# Antibody replacements against a DUF86 domain-containing protein

The target is a DUF86 domain-containing protein from Nitrobacteraceae.

Target sequence: MPGRDRHCRTARSGRCRPHPDGSCAVAVSRRSVLDWLNDIIAWGERLEGHLAGVSYEGFLNDPKTQDAAAKCAEAIGVAANELAKLDPTLEARFPELQLGLAYRARNKLSHGYYMVEQQIVWTTVTISIPQTVAAARRAKYLF

Starting antibody Fv, numbered sequentially along its heavy (H:) and light (L:) chains: VH: EVQLQESGPSLVKPSQTLSLTCSVTGDSITSNFWNWIRKFPGNKLEYMGYIFADGLTYYNPSLESRISITRDTSKNQYYLQLNSVTTEDTATYFCARAGPQLKLDYWGQGTTLTVSS VL: QAVVTQESALTTSPGETVTLTCRSSTGAVTTGHGVNWVQEKPDHLFTGLIGGKNNRLPGVPARFSGSLIGDKAALTITGAQTEDEAIYFCALRHKTQWVFGGGTKLTVL

Predicted structure:
């Protein structure tokens, strides 16, 4: 969805865009690299909260925590993909971001997390995603 | 005003461990990047590593087997440890902050360390 | 491993404009490299001059400016003064660490 015209909320599509809030980037097609980094961090912190004090065995027996962790990882994967599209050079400059890996993890969670997927999900949410979140905190210093 | 001050011994024997302290005032070490940099005789600067606001570290690969950077947030200090030193580690050691936009904005005055038998 | 290259020495005169350059072996220098310029005067006196795009640190004279020229970072001193005689280092962030250039000794005669 391309950026909007220049008037913010002219009736319903102005160029004056104080903050992004619509679905298809209505008057705001312009989430910044920093906005996406902040999203990764915010979802990552929520994930950390959901997993606080949770063992692997506890995770396996708790569909509520499984769903919450999966949601956070999916949101991070979406943000990672959008970030990679917005700045295609960022991951090369900051390889620990692992944007492609985070997006592929999201795709796995969306298409089938059956059978042995729980061990992969656990590794993703306890190791891989936290690495991306920590790297996002550092990458903000580019801006 | 942010200020950094290095402290530690001026002389260490080969094979021993170098330990330095950076004391920080005017900023919290729980924000920004906190770096160690050394300058060799002959004007070469070497970046050694950092500890970031969240406590995670990065080390120059050439030093990775010997270096450790730690901190004490209650004292607002961070530390350099370099194991198994040789005379090639003789240098002036600096602590420095990297803030937003990765500016190496505040530097300590440096402390000269000689490795000699 | 990235190599950052600077002129080893430059000579200028008071009032002249001089430009120091900083090149990376890995390609064009961009704002994502967090370009830093620092000045060293006798007795290990390091002073940050410029970081990021062209952000002078507090107290740095306006005659110092940073830019990107072609594939290189540049430090320009407009109207050099005798006290500007020093060694100037650039630092680029490559991947996760700062890589320093070899330094340029600026002589002001």
């Amino acid at each position: 969805m391309p950026g909007r015209d220049r008037h913010c909320r002219t009736a319903r599509s102005g160029r004056c865009r104080p903050h992004p809030d619509g679905s298809c980037a209505v008057a705001v097609s312009r989430r910044s690299v920093l906005d996406w980094l902040n999203d990764i961090i915010a979802w990552g912190e929520r994930l950390e909260g959901h997993l606080a004090g949770v063992s692997y065995e506890g995770f396996l027996n708790d569909p509520k925590t499984q769903d919450a962790a999966a949601k956070c990882a999916e949101a991070i994967g979406v943000a990672a993909n959008e970030l990679a599209k917005l700045d295609p050079t960022l991951e090369a400059r900051f390889p620990e971001l692992q944007l492609g890996l985070a997006y592929r993890a999201r795709n796995k969670l969306s298409h089938g997390y059956y059978m042995v997927e729980q061990q992969i999900v656990w590794t993703t949410v306890t190791i891989s995603i936290p690495q991306t979140v920590a790297a996002a905190r550092r990458a903000k210093y580019l801006f | 005003e942010v200020q950094l001050q290095e402290s530690g011994p001026s002389l260490v024997k080969p094979s021993q461990t170098l330990s330095l302290t950076c004391s920080v005032t005017g900023d919290s070490i729980t924000s920004n990047f906190w770096n160690w940099i050394r300058k060799f005789p002959g004007n070469k600067l070497e970046y050694m590593g950092y500890i970031f606001a969240d406590g995670l570290t990065y080390y120059n690969p050439s030093l990775e087997s010997r270096i450790s950077i730690t901190r004490d947030t209650s004292k607002n200090q961070y530390y350099l440890q370099l194991n198994s030193v040789t005379t090639e580690d003789t240098a002036t050691y600096f602590c420095a902050r990297a803030g937003p936009q990765l500016k190496l904005d505040y530097w300590g005055q440096g402390t000269t360390l000689t490795v000699s038998s | 491993q990235a190599v950052v290259t600077q002129e080893s020495a430059l000579t200028t005169s008071p009032g002249e404009t001089v430009t120091l350059t900083c090149r990376s072996s890995t390609g064009a220098v961009t704002t994502g490299h967090g370009v830093n310029w620092v000045q060293e005067k006798p007795d290990h006196l390091f002073t940050g001059l410029i970081g990021g795009k062209n952000n002078r640190l507090p107290g740095v004279p306006a005659r110092f400016s940073g830019s990107l020229i072609g594939d290189k970072a540049a430090l320009t001193i407009t109207g050099a003064q005798t006290e500007d005689e020093a060694i100037y280092f650039c630092a680029l962030r490559h991947k996760t660490q700062w890589v320093f250039g070899g330094g340029t000794k600026l002589t002001v005669l």

Every structure here is computed, and every binding outcome is a prediction from those structures rather than a measurement.

## Trial 1: H:N32F

Judged against the parent, here the starting design, the H:N32F variant's predicted hold on the target is far looser. H:N32, in CDR-H1, hydrogen-bonds to target Y141 through both its backbone and its side chain. With phenylalanine there, the complex has no reliable pose. The ring is larger than the amide and cannot replace its hydrogen bonding, so lost polar contact and crowding are both plausible causes.

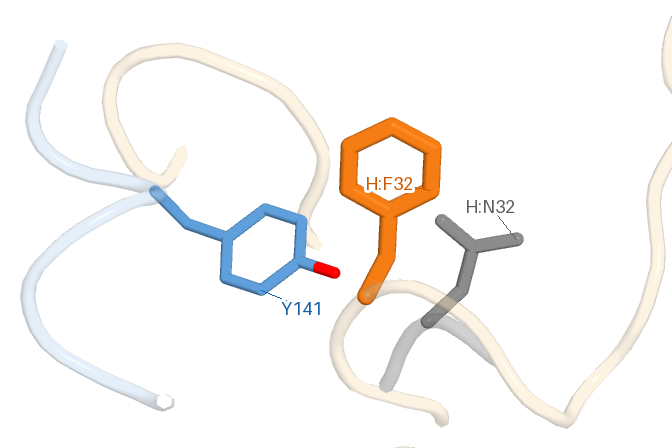
H:N32F beside target Y141, with the old side chain in gray, the new one in orange and target residues in blue. Here and below, any dashes link polar atoms that lie close in one sampled model; some don't hold up in repeat predictions, and the text doesn't count them.

## Trial 2: H:F52Y

Per the model, H:F52Y probably impairs recognition of the target severely. H:F52, in CDR-H2, lies against R137, R138 and Y141, all in a helix near the target's C-terminus. The tyrosine variant cannot be placed with confidence. Since the only addition is a hydroxyl, the tip of the ring may lack either room or a partner for a polar group.

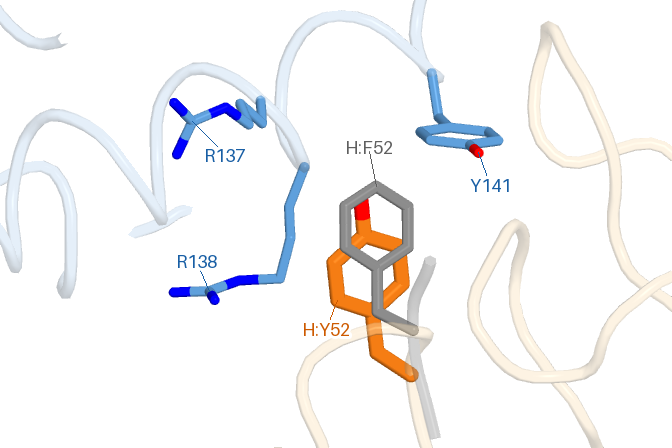
H:F52Y with target R137, R138 and Y141.

## Trial 3: L:K95N

Predicted affinity for the target after L:K95N: essentially unchanged. The CDR-L3 lysine only grazes target R93, and the asparagine makes no lasting contact. Elsewhere, H:N32 gains packing against target Y141, with no evident benefit. Position L:95 seems too peripheral for its length or charge to matter much, and the parent keeps its lysine.

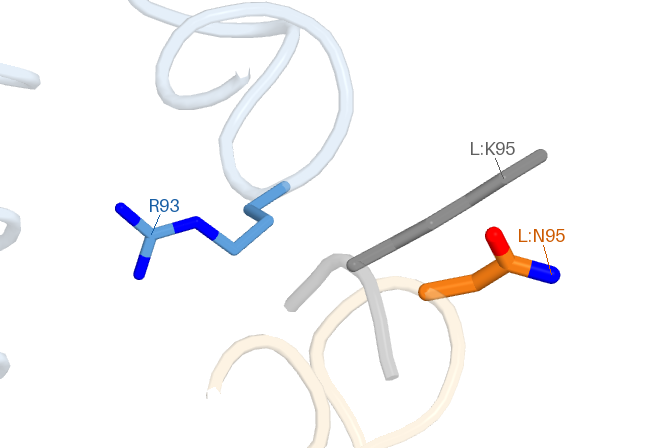
L:K95N near target R93.

## Trial 4: H:L56F

The prediction flags H:L56F as a possible large affinity gain. The CDR-H2 leucine only brushes target A134 and R138, whereas the phenylalanine rests against E96 and R138. An aromatic face suits the long, flat-ended side chain of arginine, and the ring probably fills space that leucine leaves open.

The wider interface shifts too. H:N32 now packs against target Y141, the L:G32 backbone hydrogen-bonds to target R93, and L:T96 meets target P95. Meanwhile H:Y50 loses its packing with target R138, and H:F52 with target R137. The gain may therefore reflect a reseating of the antibody as well as the ring itself. This variant becomes the parent.

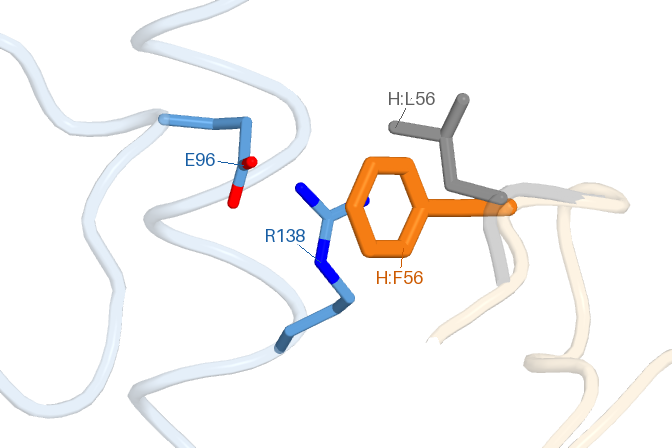
H:L56F with target E96 and R138, the old binder laid onto the new pose.

## Trial 5: H:F52V

With H:F52V in place, predicted binding falls sharply. The parent's phenylalanine spans target R138 and Y141, but valine reaches only R138. Target Y141 also loses its side-chain hydrogen bond from H:N32 and its packing with H:P100. Valine is nonpolar but short, so the ring's reach appears to help seat Y141 among its other partners.

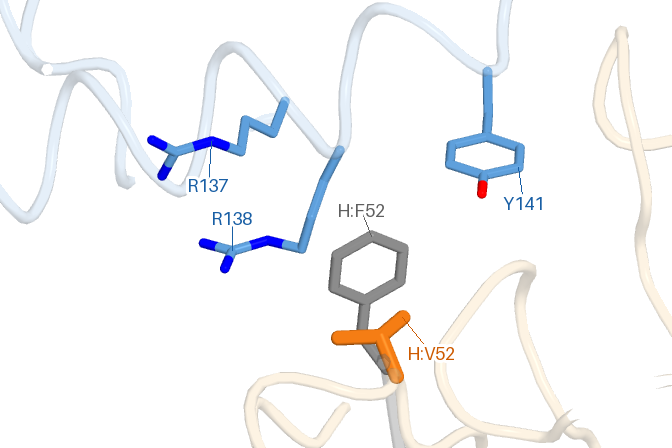
H:F52V with target R137, R138 and Y141.

## Trial 6: H:G99R

Compared with the parent, the H:G99R variant is predicted to hold the target much more loosely. H:G99, in CDR-H3, makes only glancing contact with target Y141, and the arginine variant yields no trustworthy pose. Slight contact does not imply spare room. Glycine may leave the space that Y141 needs, or permit a loop shape that other residues disfavor.

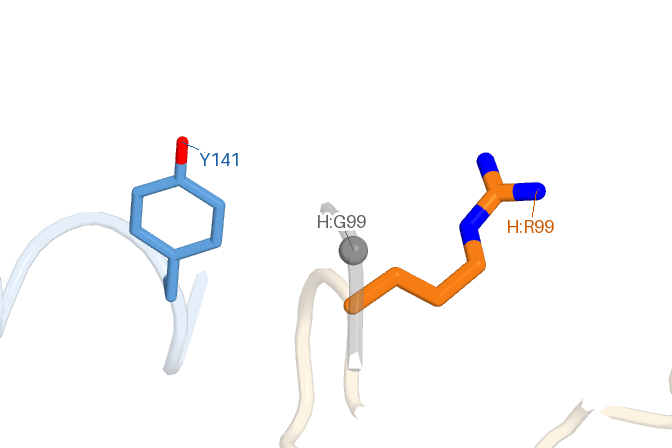
H:G99R beside target Y141.

## Trial 7: L:K53N

According to the model, L:K53N probably leaves recognition of the target intact. Neither lysine nor asparagine at this CDR-L2 position makes persistent contact with the target. Removing a charge outside the interface would be expected to matter little, and the parent stays as it is.

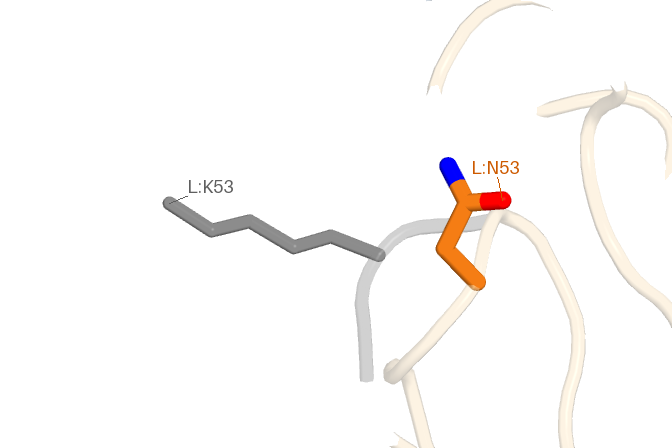
L:K53N, with no target residue close enough to be drawn.

## Trial 8: L:T96E

Expected affinity after L:T96E: about the same. The CDR-L3 threonine lies against target R93 and P95, while glutamate lies against F94 and P95. Elsewhere, H:Y50 regains its packing with target R138, and H:D54 loses its salt bridge to that arginine. These exchanges may roughly cancel. The new negative charge forms no salt bridge with nearby target R93, and the replacement is not carried forward.

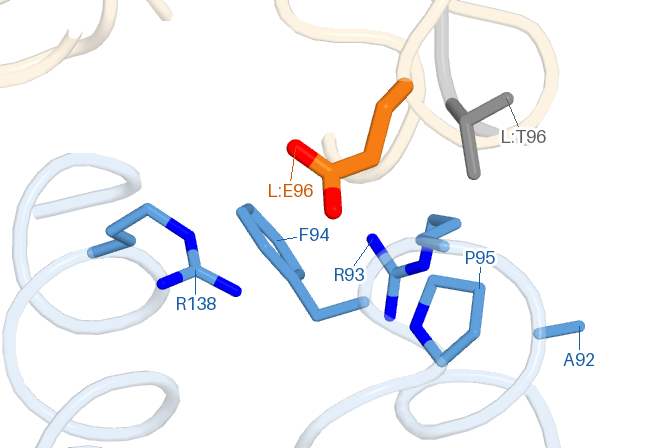
L:T96E with target A92, R93, F94, P95 and R138.

## Trial 9: H:N32M

The model's flag on H:N32M is a possible large affinity loss. Asparagine both hydrogen-bonds to target Y141 and packs against it, whereas methionine keeps only the packing. H:P100 also loses its contact with Y141, and the L:G32 backbone its hydrogen bond to target R93. Together with H:N32F, this suggests that the position needs a compact polar side chain, for which extra nonpolar surface is a poor substitute.

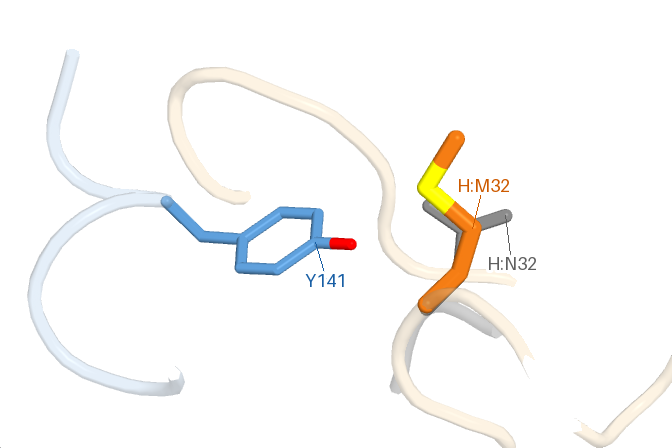
H:N32M beside target Y141.

## Trial 10: H:F33W

With H:F33W in place, computed binding drops steeply. H:F33, in CDR-H1, sits against target R138 and Y141. Tryptophan keeps these contacts and also reaches target F94. However, H:N32 no longer packs against Y141, and H:Q101 loses a hydrogen bond to the backbone of target F143. The larger ring system may nudge the target's C-terminal end out of position, costing more than the added contact is worth.

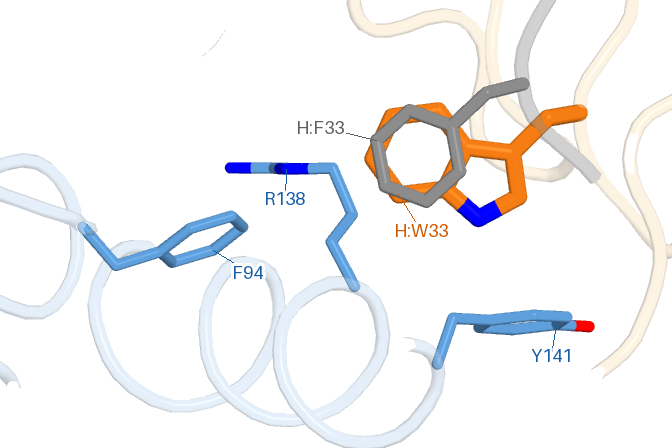
H:F33W with target F94, R138 and Y141.

## Trial 11: H:F56R

Set against the parent, the H:F56R variant has a far looser predicted hold on the target. Phenylalanine lies against target E96 and R138, while arginine leaves the complex without a dependable pose. Although arginine could in principle pair with E96, it would also put positive charge beside R138. That repulsion, along with loss of the ring's packing, could explain the result.

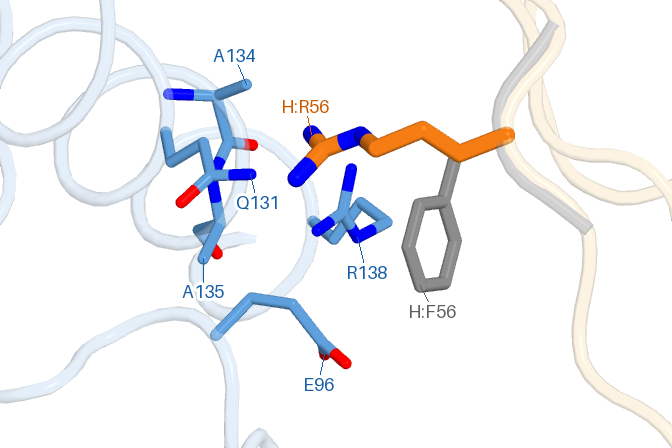
H:F56R with target E96, Q131, A134, A135 and R138, the variant laid onto the earlier design's pose.

## Trial 12: L:V35A

Per the model, L:V35A probably enhances recognition of the target. Neither valine nor alanine at this CDR-L1 position stays in contact with the target. Elsewhere, H:P100 loses its packing with target Y141, and H:Q101 its hydrogen bond to the target F143 backbone. The contacts do not explain the gain, though a smaller side chain might let the antibody's loops settle differently. The variant becomes the parent, carrying both H:L56F and L:V35A.

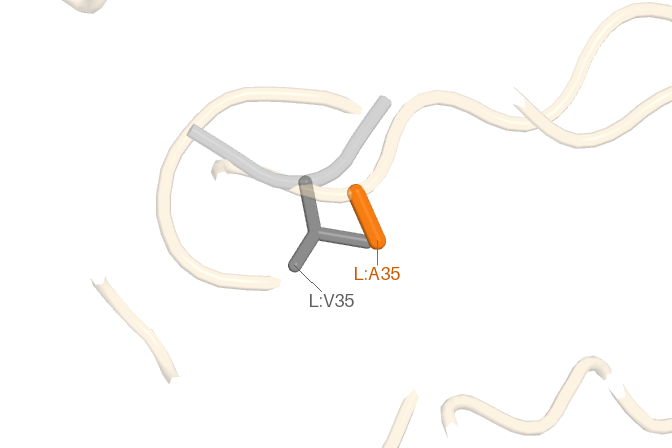
L:V35A, with no target residue near enough to appear.

## Trial 13: H:G99Y

Predicted affinity after H:G99Y: greatly reduced. Glycine again only skims target Y141, and tyrosine gives no credible arrangement of the complex. Arginine and tyrosine differ in charge and shape yet fare alike, which points to their bulk or to the loss of glycine's backbone freedom. Small side chains remain untested here.

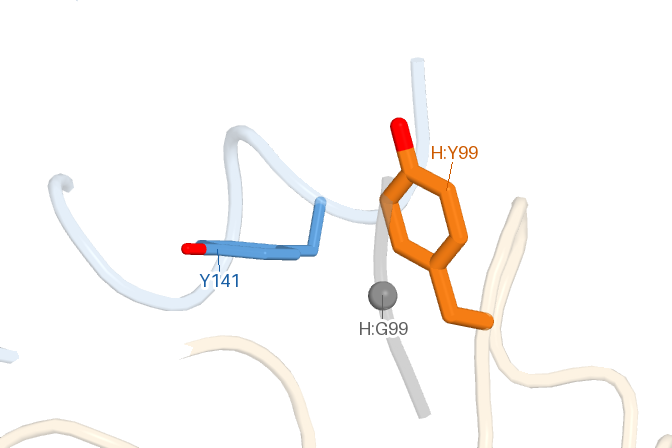
H:G99Y beside target Y141.

## Trial 14: H:F52Y

On the current parent, the prediction flags H:F52Y as a possible affinity loss, clear but smaller than in trial 2. This time a pose forms, and tyrosine lies against target R138 and Y141 just as phenylalanine does. The contacts therefore do not account for the loss. The hydroxyl gains no hydrogen bond to the target, so a cost of partly burying it would fit both trials. The parent keeps phenylalanine.

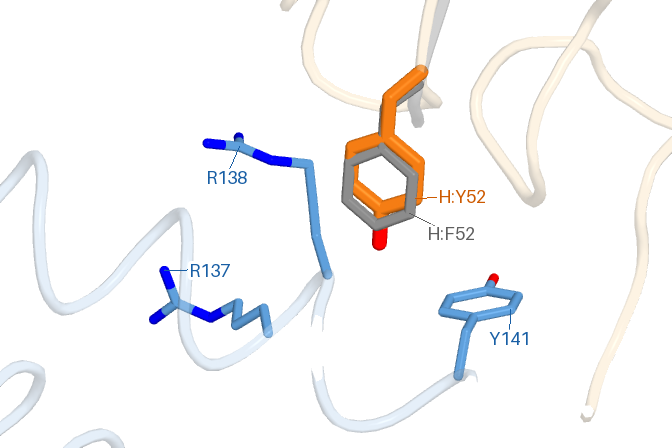
H:F52Y with target R137, R138 and Y141.

## The final design

The best design overall carries H:L56F and L:V35A. It is predicted to bind far better than the starting design, and its interface is modelled with confidence.

Final sequence: VH: EVQLQESGPSLVKPSQTLSLTCSVTGDSITSNFWNWIRKFPGNKLEYMGYIFADGFTYYNPSLESRISITRDTSKNQYYLQLNSVTTEDTATYFCARAGPQLKLDYWGQGTTLTVSS VL: QAVVTQESALTTSPGETVTLTCRSSTGAVTTGHGANWVQEKPDHLFTGLIGGKNNRLPGVPARFSGSLIGDKAALTITGAQTEDEAIYFCALRHKTQWVFGGGTKLTVL

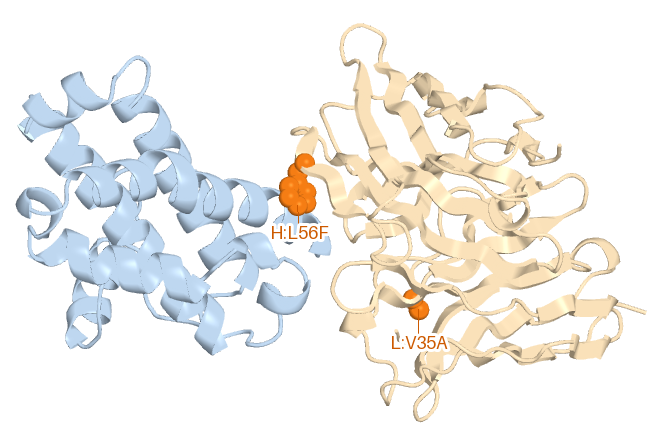
The whole final complex, with the target in pale blue, the binder in pale orange and the side chains that differ from the start as orange spheres.

## What this target wants from a binder

The predictions favor a heavy chain that closes around target Y141 and R138. Y141 takes hydrogen bonds from H:N32, backbone-to-backbone hydrogen bonds from H:Q101 and H:L102, and packing from H:N32, H:F33, H:F52 and H:L102. R138 lies against H:F33, H:F52 and H:F56 and forms a salt bridge with H:D54. At the margins, H:F56 reaches target E96 and H:Q101 meets target F143.

Among the side chains tried, the predictions favor compact, polar asparagine at H:32, glycine at H:99, and phenylalanine at H:33, H:52 and H:56. They disfavor large nonpolar residues at H:32, bulk at H:99, a larger ring at H:33, a hydroxyl or a short side chain at H:52, and positive charge at H:56.

The light chain appears more tolerant. L:K95 and L:T96 rest against target A92 and P95, respectively, yet the replacements tried there are predicted to change little, as is the one at L:53. Away from the target, the predictions favor alanine over valine at L:35, for reasons the contacts leave open.